# Fitting a nanobody to a VapC family toxin

A tryptophan set among helical leucines is the most distinctive residue of this site, which also includes a loop bearing a cysteine and several charged side chains. The target is a type II toxin-antitoxin system VapC family toxin from a Deltaproteobacteria bacterium.

Target sequence: MRGTSSVARLASHATGVGVADDLRWTIDTAPLLTYLAGSPQVLPRRARRALEAARAGRGRIGVCTVSLFEVALLAERGCVTLGRPFDAWCDLLERTPGLGLLPLERPHISEARALPLLRDPFDRLIAGTALALGLPLITPDRRIAGAGRLKIVW

Starting nanobody: DVQLQESGGGSVQAGGSLTLSCTASGLKFRIYLMGWYRQAPGKERELIATIDYKDSPGYKDSVQGRFIITRDNTGDNTKSTVTLQMNRLKPEDTAVYYCNTFEVLGGRQTWGQGTRVTVSS

Here is the predicted structure of the unmutated complex.
């Protein structure tokens, strides 16, 4: 018997359990890019430890798909060099050990609406995703921590 | 496309300071994501400081608290300048210093000649 009760299914949807069972962190776009440049040594120790744990298979770091669009815009403006076409870059990102993509969903947007002091819509949606999933966010941005309910790893 | 020029290197005594500059030109847009690298004799090039598209700095532990990366946000869209202020220099900081744009997921980078920093004890 492989079915779960409808209560368990609803609870997993609300808490994010049905998304990925080893998801332990989320990450902001800027530290993600520093990590992918092969230079985690410029990240603070707590952020480095989370990335090292994920690389070693001790949980995964969720990357919001909102960050993919932010990267596309940064690459269009010459602010970051991908070294390959965007879709090929995304394929490599998805194969990076310890990372997993997080599609933007309505509960993430609902939490983002509660963060009006974050003016950058990318930051706001990423923080909303972390809140909706109940996961800490790897980010240098202390303004996000001041929103109250969000744990910061930095 | 992007032409990067490092400057400001030289010789100093341990405990001294130097300021390096990285000027990006030849583009019709601003460069928002840049890093400083260094290569000591016989060692691999290493990224030591970054400044991201939101002007948030990042530092390798060995330079944290001594080096300060900043960007000139007042320039026009034909030039962008990033500086690295290096304080409390140590002989271990002796290296050729390079700037470059960020290349993620193992992309190819083109390197200039850099600027040499020598710190004598």
């Amino acid at each position: 018997m492989r079915g779960t009760s409808s209560v368990a299914r609803l609870a997993s949807h609300a808490t994010g359990v049905g998304v990925a069972d080893d998801l332990r962190w989320t990450i902001d776009t800027a530290p993600l890019l520093t990590y992918l440049a092969g230079s985690p040594q410029v990240l603070p120790r707590r952020a480095r430890r989370a990335l090292e744990a994920a690389r070693a298979g001790r949980g995964r770091i969720g990357v919001c798909t909102v960050s993919l669009f932010e990267v596309a815009l940064l690459a269009e403006r010459g602010c970051v060099t991908l070294g390959r076409p965007f879709d090929a870059w995304c394929d490599l990102l998805e194969r990076t050990p310890g990372l997993g993509l997080l599609p933007l969903e309505r509960p993430h947007i609902s939490e983002a609406r509660a963060l009006p002091l974050l003016r950058d819509p990318f930051d706001r949606l990423i923080a909303g995703t972390a809140l909706a999933l109940g996961l800490p966010l790897i980010t240098p941005d202390r303004r996000i921590a001041g929103a109250g309910r969000l744990k910061i790893v930095w | 496309d992007v032409q990067l020029q490092e400057s400001g290197g030289g010789s100093v005594q341990a405990g001294g300071s130097l300021t390096l500059s990285c000027t990006a030109s030849g583009l019709k847009f601003r460069i928002y994501l840049m890093g400083w690298y260094r290569q000591a004799p016989g060692k691999e090039r290493e990224l030591i400081a970054t400044i991201d598209y939101k002007d948030s700095p990042g530092y390798k532990d060995s330079v944290q608290g001594r080096f300060i990366i900043t960007r000139d946000n007042t320039g026009d869209n034909t030039k962008s300048t990033v500086t690295l202020q290096m304080n409390r220099l140590k002989p271990e900081d002796t290296a050729v210093y390079y700037c470059n744009t960020f290349e993620v997921l193992g992309g190819r980078q083109t390197w200039g000649q850099g600027t040499r920093v020598t710190v004598s004890s």

All structures here are computed, so every effect on binding is a prediction rather than a measurement. Residues are numbered sequentially along each chain, not by an antibody scheme. Each variant is made from the running best, initially the starting nanobody, and every swap is in the binder.

## 1. Lys54His and Ser56Leu

Q: What do Lys54His and Ser56Leu do in CDR2?

A: The variant is inferior by the score and is dropped. Lys54 forms a salt bridge with target Asp123, while Ser56 grazes target Pro140. A mostly neutral histidine is probably a poor partner for aspartate, but the variant cannot be placed reliably, so its contacts are unknown.

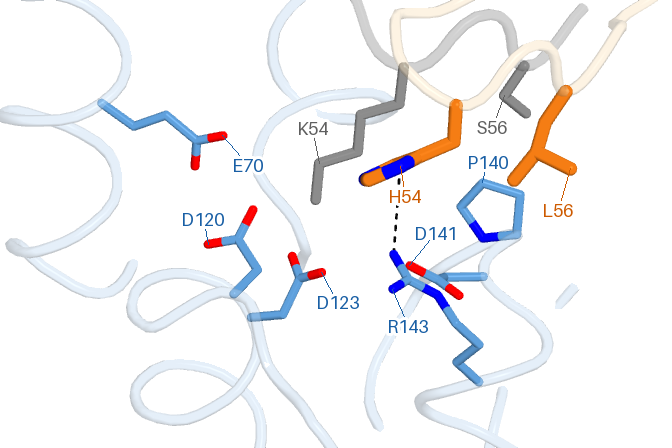
Lys54His and Ser56Leu near target Asp123 and Pro140, with old side chains gray, new ones orange and target residues blue. Dashes in these pictures mark polar contacts in a single prediction; the description keeps to bonds found in a majority of the models.

## 2. Glu103Gln

Q: Does removing a CDR3 charge with Glu103Gln matter?

A: The score is essentially unchanged, and Glu103 stays. Both side chains rest against target Thr81, which suggests that this contact does not need the charge.

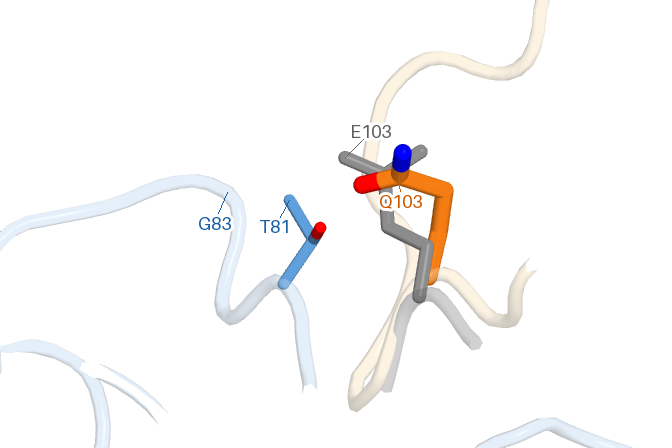
Glu103Gln beside target Thr81 and Gly83.

## 3. Val104Leu and Leu105Met

Q: How does CDR3 fare with Val104Leu and Leu105Met?

A: This variant is expected to be a stronger binder and becomes the running best. Leu104 keeps valine's contacts with target Leu33, Leu36, Val80 and Trp89 and its backbone hydrogen bond to Thr81, and also reaches Ala37. Met105, like the leucine before it, lies against target Leu36, Trp89, Leu92 and Leu93, with backbone bonds to Leu36 and Arg84. Flexible methionine may settle better into this nonpolar patch, though neither swap is tested alone.

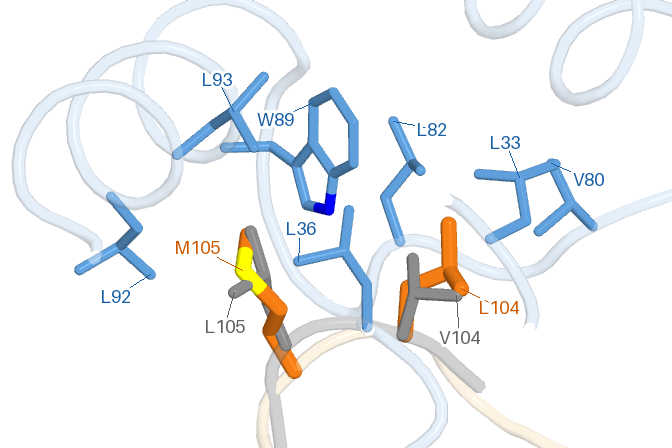
Val104Leu and Leu105Met among target Leu33, Leu36, Trp89, Leu92 and Leu93.

## 4. Tyr32Ile and Met105Ile

Q: What follows from Tyr32Ile in CDR1 and Met105Ile in CDR3?

A: The pair is computed to be unfavorable and is not kept. Tyr32 touches target Leu33, Cys79 and Val80 and shares a backbone bond with Cys79, whereas Ile32 only brushes Cys79. Ile105 no longer reaches target Leu93, and binder Asp61 loses a salt bridge to target Arg45. Isoleucine, branched close to the backbone, may be the wrong shape at either position.

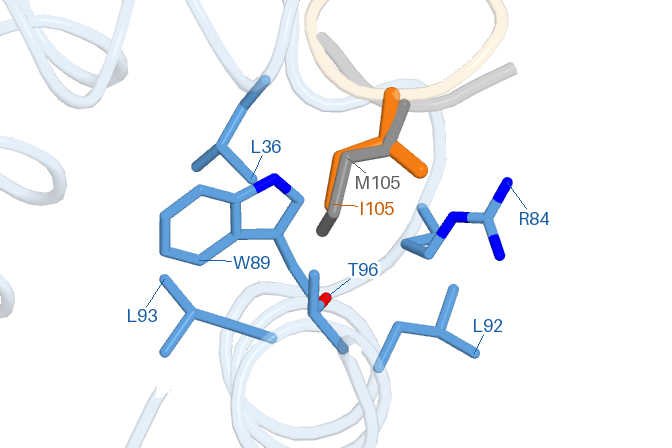
Met105Ile near target Leu36, Trp89, Leu92 and Leu93.

## 5. Phe29Leu, Phe102Asp and Leu104Arg

Q: What if Phe29Leu in CDR1 accompanies Phe102Asp and Leu104Arg in CDR3?

A: A much weaker binder is expected, so the running best stands. Leu29 loses the contact with target Arg77, and Asp102 trades packing against target Ala37 for a hydrogen bond to Ser39. Arg104 retains only target Ala37, and the backbone bonds to target Thr81 and Leu36 disappear. The cost of bringing a charge into a nonpolar patch is a likely contributor.

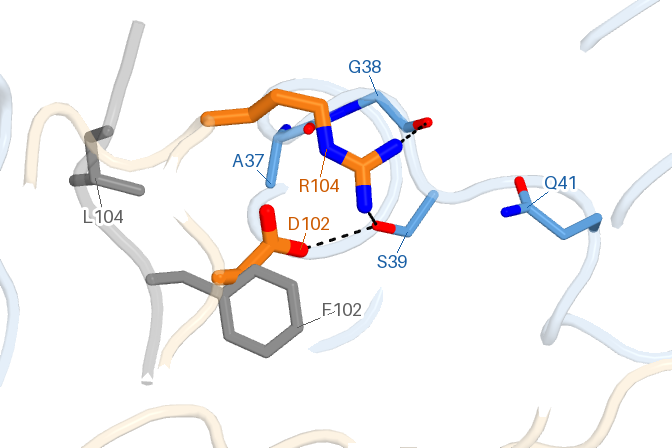
Leu104Arg and Phe102Asp near target Ala37 and Ser39, with the old binder laid onto the new pose.

## 6. Asp52Arg, Ser56Asp and Phe102Tyr

Q: How do Asp52Arg and Ser56Asp in CDR2 combine with Phe102Tyr in CDR3?

A: The result is far inferior by the score and is set aside. Beforehand, Asp52 and Ser56 lightly touch target Ala30 and Pro140, respectively, and Phe102 leans on target Ala37. The variant has no dependable modeled pose, so contacts cannot show which swap is responsible.

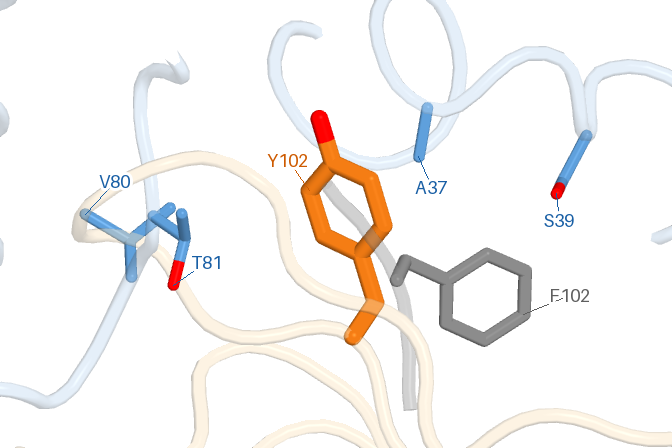
Phe102Tyr near target Ala37 and Ser39, with the variant laid onto the earlier design's pose.

## 7. Arg30Asn, Tyr32Leu and Tyr53Asn

Q: What happens with Arg30Asn and Tyr32Leu in CDR1, plus Tyr53Asn in CDR2?

A: These swaps are computed to be highly unfavorable, and none is kept. Asn30 gives up a faint contact with target Cys79, and Leu32 holds on to that cysteine alone. Tyr53 lies against target Ala30, Glu70 and Leu74 and hydrogen-bonds to Glu70, but Asn53 finds no lasting partner. The pose shifts, perhaps because two supporting rings go at once.

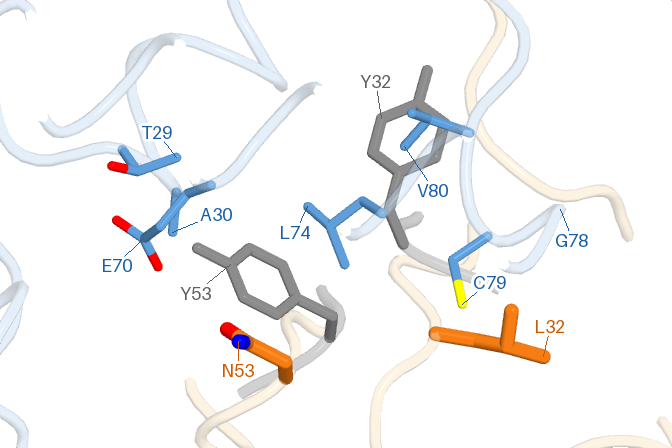
Tyr32Leu and Tyr53Asn near target Ala30, Glu70, Leu74 and Cys79.

## 8. Ile31Trp, Glu103Tyr and Leu104Phe

Q: What do the aromatic swaps Ile31Trp in CDR1 and Glu103Tyr and Leu104Phe in CDR3 bring?

A: They give a variant expected to bind far more weakly, which is discarded. Trp31 rests on target Cys79, and Tyr103 still meets target Thr81 but loses a hydrogen bond to the Gly83 backbone. Phe104 loses target Leu36 and Trp89, and CDR3's backbone bonds to target Thr81 and Leu36 break. The ring at 104 may be too bulky to let the loop seat.

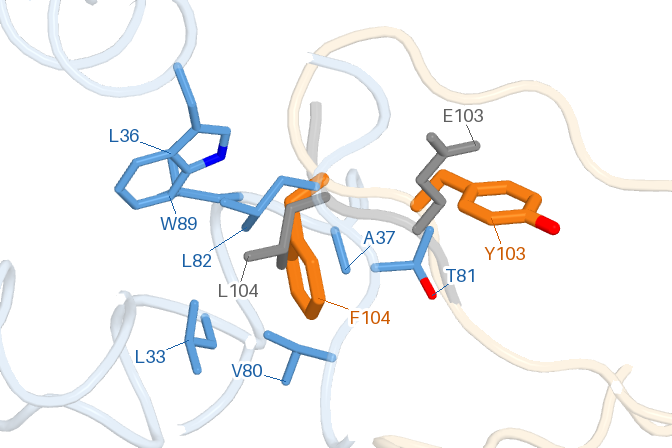
Leu104Phe and Glu103Tyr near target Leu36, Val80, Thr81 and Trp89.

## 9. Tyr59Phe and Glu103Gln

Q: Does pairing Tyr59Phe in CDR2 with Glu103Gln in CDR3 change things?

A: The variant is about level by the score, and the running best remains. Phe59 preserves the backbone bond with target Val42, so the tyrosine hydroxyl seems dispensable. Gln103 stays against target Thr81 and loses the bond to Gly83 at no evident cost.

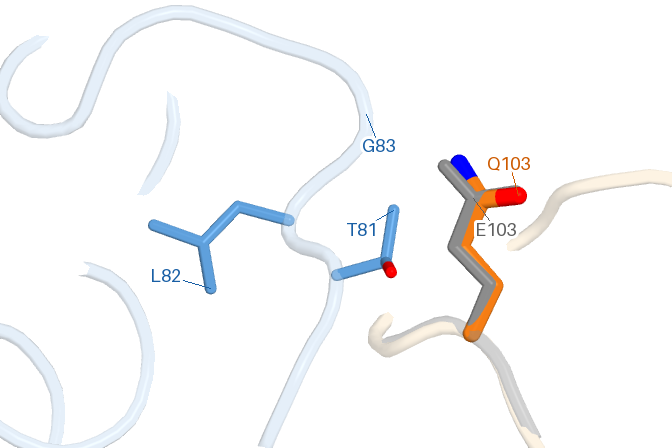
Glu103Gln beside target Thr81, Leu82 and Gly83.

## 10. Tyr53Asn

Q: What does Tyr53Asn in CDR2 do on its own?

A: It is computed to be unfavorable, so Tyr53 stays. The packing against target Ala30, Glu70 and Leu74 vanishes along with the hydrogen bond to Glu70, presumably because asparagine is too short. New contacts elsewhere, such as binder Phe102 with target Thr34, do not make up the loss.

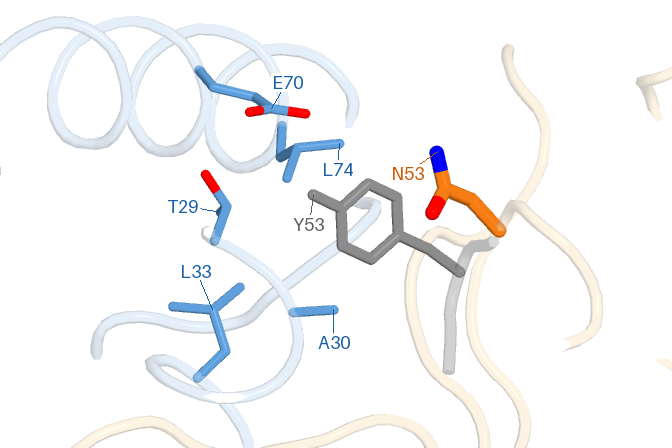
Tyr53Asn near target Ala30, Glu70 and Leu74.

## 11. Phe29Met and Ile31Glu

Q: How does CDR1 respond to Phe29Met and Ile31Glu?

A: Predicted binding is about the same, and neither swap is adopted. Met29 keeps the contact with target Arg77 and adds Cys79, while Glu31, like isoleucine, only skims the target. This edge of the interface appears tolerant.

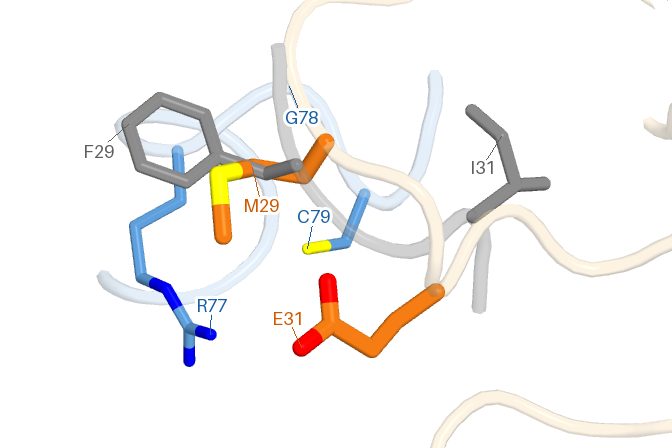
Phe29Met and Ile31Glu beside target Arg77, Gly78 and Cys79.

## 12. Tyr59Lys

Q: What is the effect of Tyr59Lys in CDR2?

A: The variant is expected to be a much weaker binder and is rejected. Tyr59 shares a backbone bond with target Val42, while the lysine variant has no reliable pose. Lysine could make the same bond, so that contact does not explain the result. The ring may help support the binder's local structure.

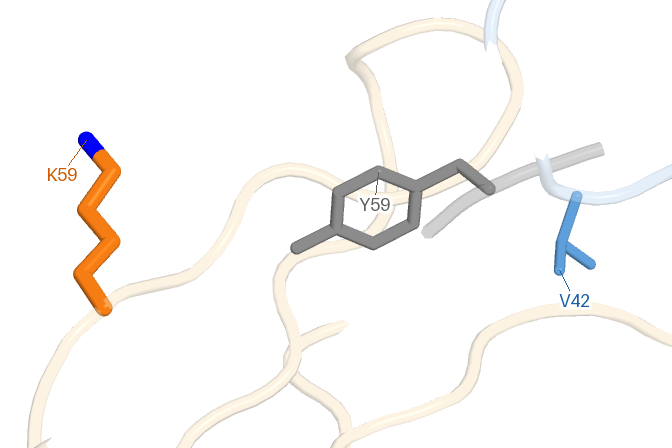
Tyr59Lys near target Val42, with the variant laid onto the earlier design's pose.

## 13. Ile31Met, Tyr59Phe and Leu104Val

Q: What comes of one swap in each CDR: Ile31Met, Tyr59Phe and Leu104Val?

A: The combination is superior by the score and becomes the running best. Met31 grazes target Gly78 and Cys79 as isoleucine does, and Phe59 keeps the bond with target Val42. The restored Val104 gives up target Ala37 but holds its other contacts. Nothing in these contacts accounts for the gain, and no single swap can be credited.

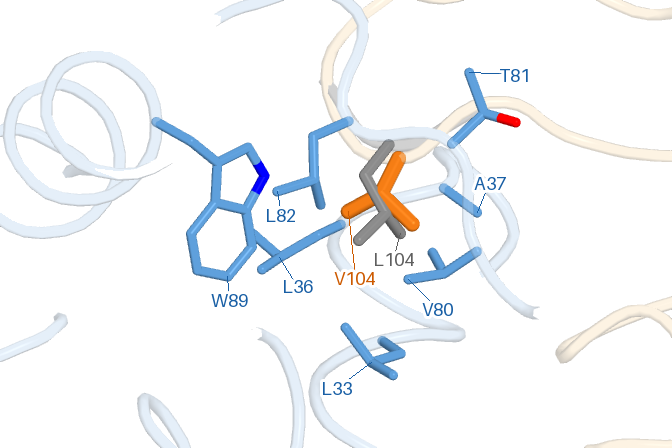
Leu104Val among target Leu33, Leu36, Ala37, Val80 and Trp89.

## 14. Phe59Leu and Phe102Tyr

Q: Where do Phe59Leu in CDR2 and Phe102Tyr in CDR3 lead?

A: Together they are computed to be strongly unfavorable, and both phenylalanines stay. Leu59 still bonds to target Val42, Tyr102 still meets target Ala37, and binder Tyr32 gains a hydrogen bond to the backbone of target Ala30. The contacts leave the drop unexplained. Losing the ring at 59 or adding a hydroxyl at 102 could each be costly.

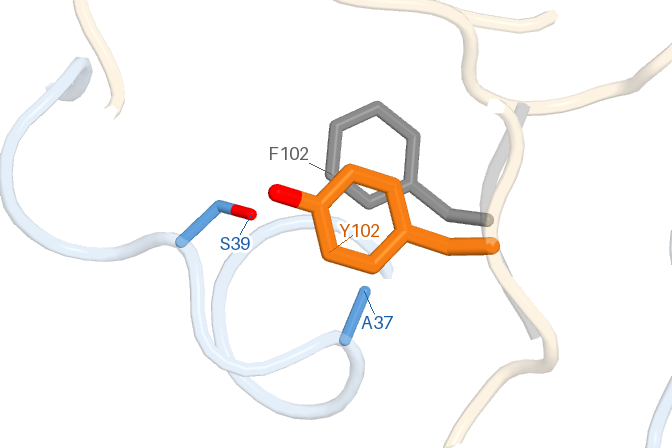
Phe102Tyr beside target Ala37 and Ser39.

## 15. Tyr32Arg

Q: What does Tyr32Arg do in CDR1?

A: A stronger binder is expected, and this variant becomes the running best. Arg32 gives up tyrosine's contacts with target Leu33 and Val80 and the backbone bond to Cys79. It still lies along Cys79 and now hydrogen-bonds to target Thr81 and the Gly78 backbone, so a long chain with a donor tip seems to suit this loop. Binder Met31 settles onto target Cys79 and binder Tyr53 reaches target Thr29 and Leu33, while binder Phe29 leaves target Arg77 and Cys79.

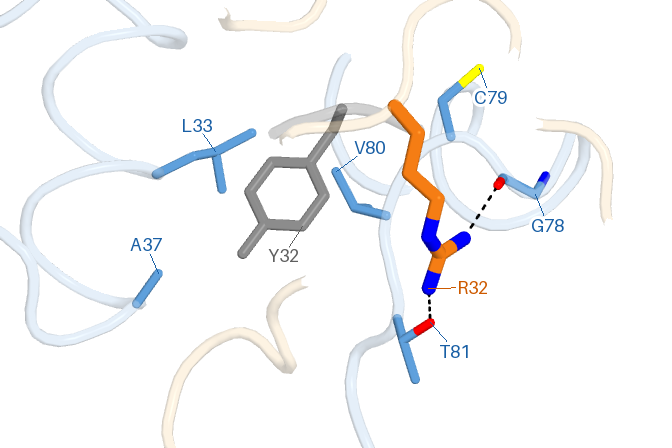
Tyr32Arg near target Gly78, Cys79, Val80 and Thr81.

## 16. Arg32Asn and Glu103Gln

Q: How do Arg32Asn in CDR1 and Glu103Gln in CDR3 compare with the running best?

A: By the score, the variant is inferior, and it is not kept. Asn32 makes a backbone bond with target Cys79 and touches Val80, but lacks arginine's bonds to Gly78 and Thr81. Gln103 keeps target Thr81 while losing Leu82 and Gly83. Since Glu103Gln is neutral in an earlier background, the shorter side chain at 32 is the likelier cause.

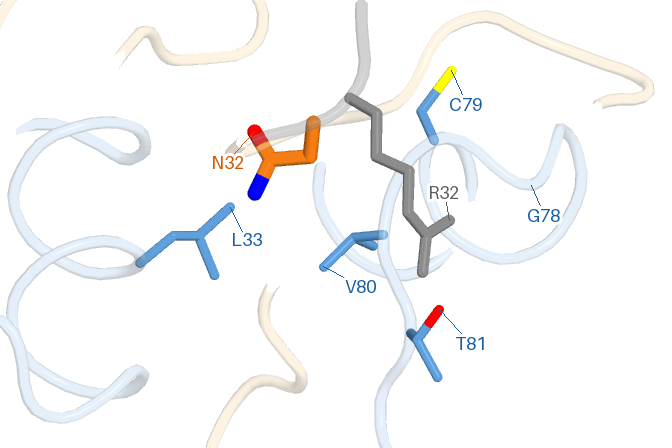
Arg32Asn near target Gly78, Cys79, Val80 and Thr81.

## The overall best design

Variant 15 is the overall best and is far superior to the start by the score. It carries Ile31Met, Tyr32Arg, Tyr59Phe and Leu105Met, and its interface is modeled with confidence.

Final sequence: DVQLQESGGGSVQAGGSLTLSCTASGLKFRMRLMGWYRQAPGKERELIATIDYKDSPGFKDSVQGRFIITRDNTGDNTKSTVTLQMNRLKPEDTAVYYCNTFEVMGGRQTWGQGTRVTVSS

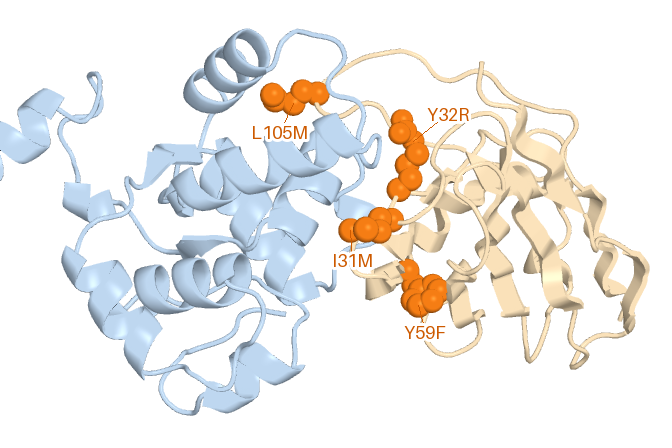
The final complex, with the target pale blue, the binder pale orange and the side chains that differ from the start as orange spheres.

## What this target wants from a binder

The predictions favor moderately sized nonpolar side chains against the patch around target Trp89: valine or leucine at binder position 104 and methionine at 105, with their backbones bonded to target Thr81 and Leu36. They favor arginine at 32 for hydrogen bonds to the target's cysteine-bearing loop, tyrosine at 53 to reach target Glu70, and an aromatic ring at 59. The best design also retains Phe102 against target Ala37, and salt bridges from Lys54 to target Asp123 and from framework Asp61 to target Arg48. Binder positions 29, 31 and 103 appear more forgiving.

The clearest things to avoid are asparagine at 53 and lysine at 59, each computed to be unfavorable alone. Arginine or phenylalanine at 104, isoleucine at 105, aspartate or tyrosine at 102, and shorter side chains at 32 also look risky, though they are seen only alongside other swaps.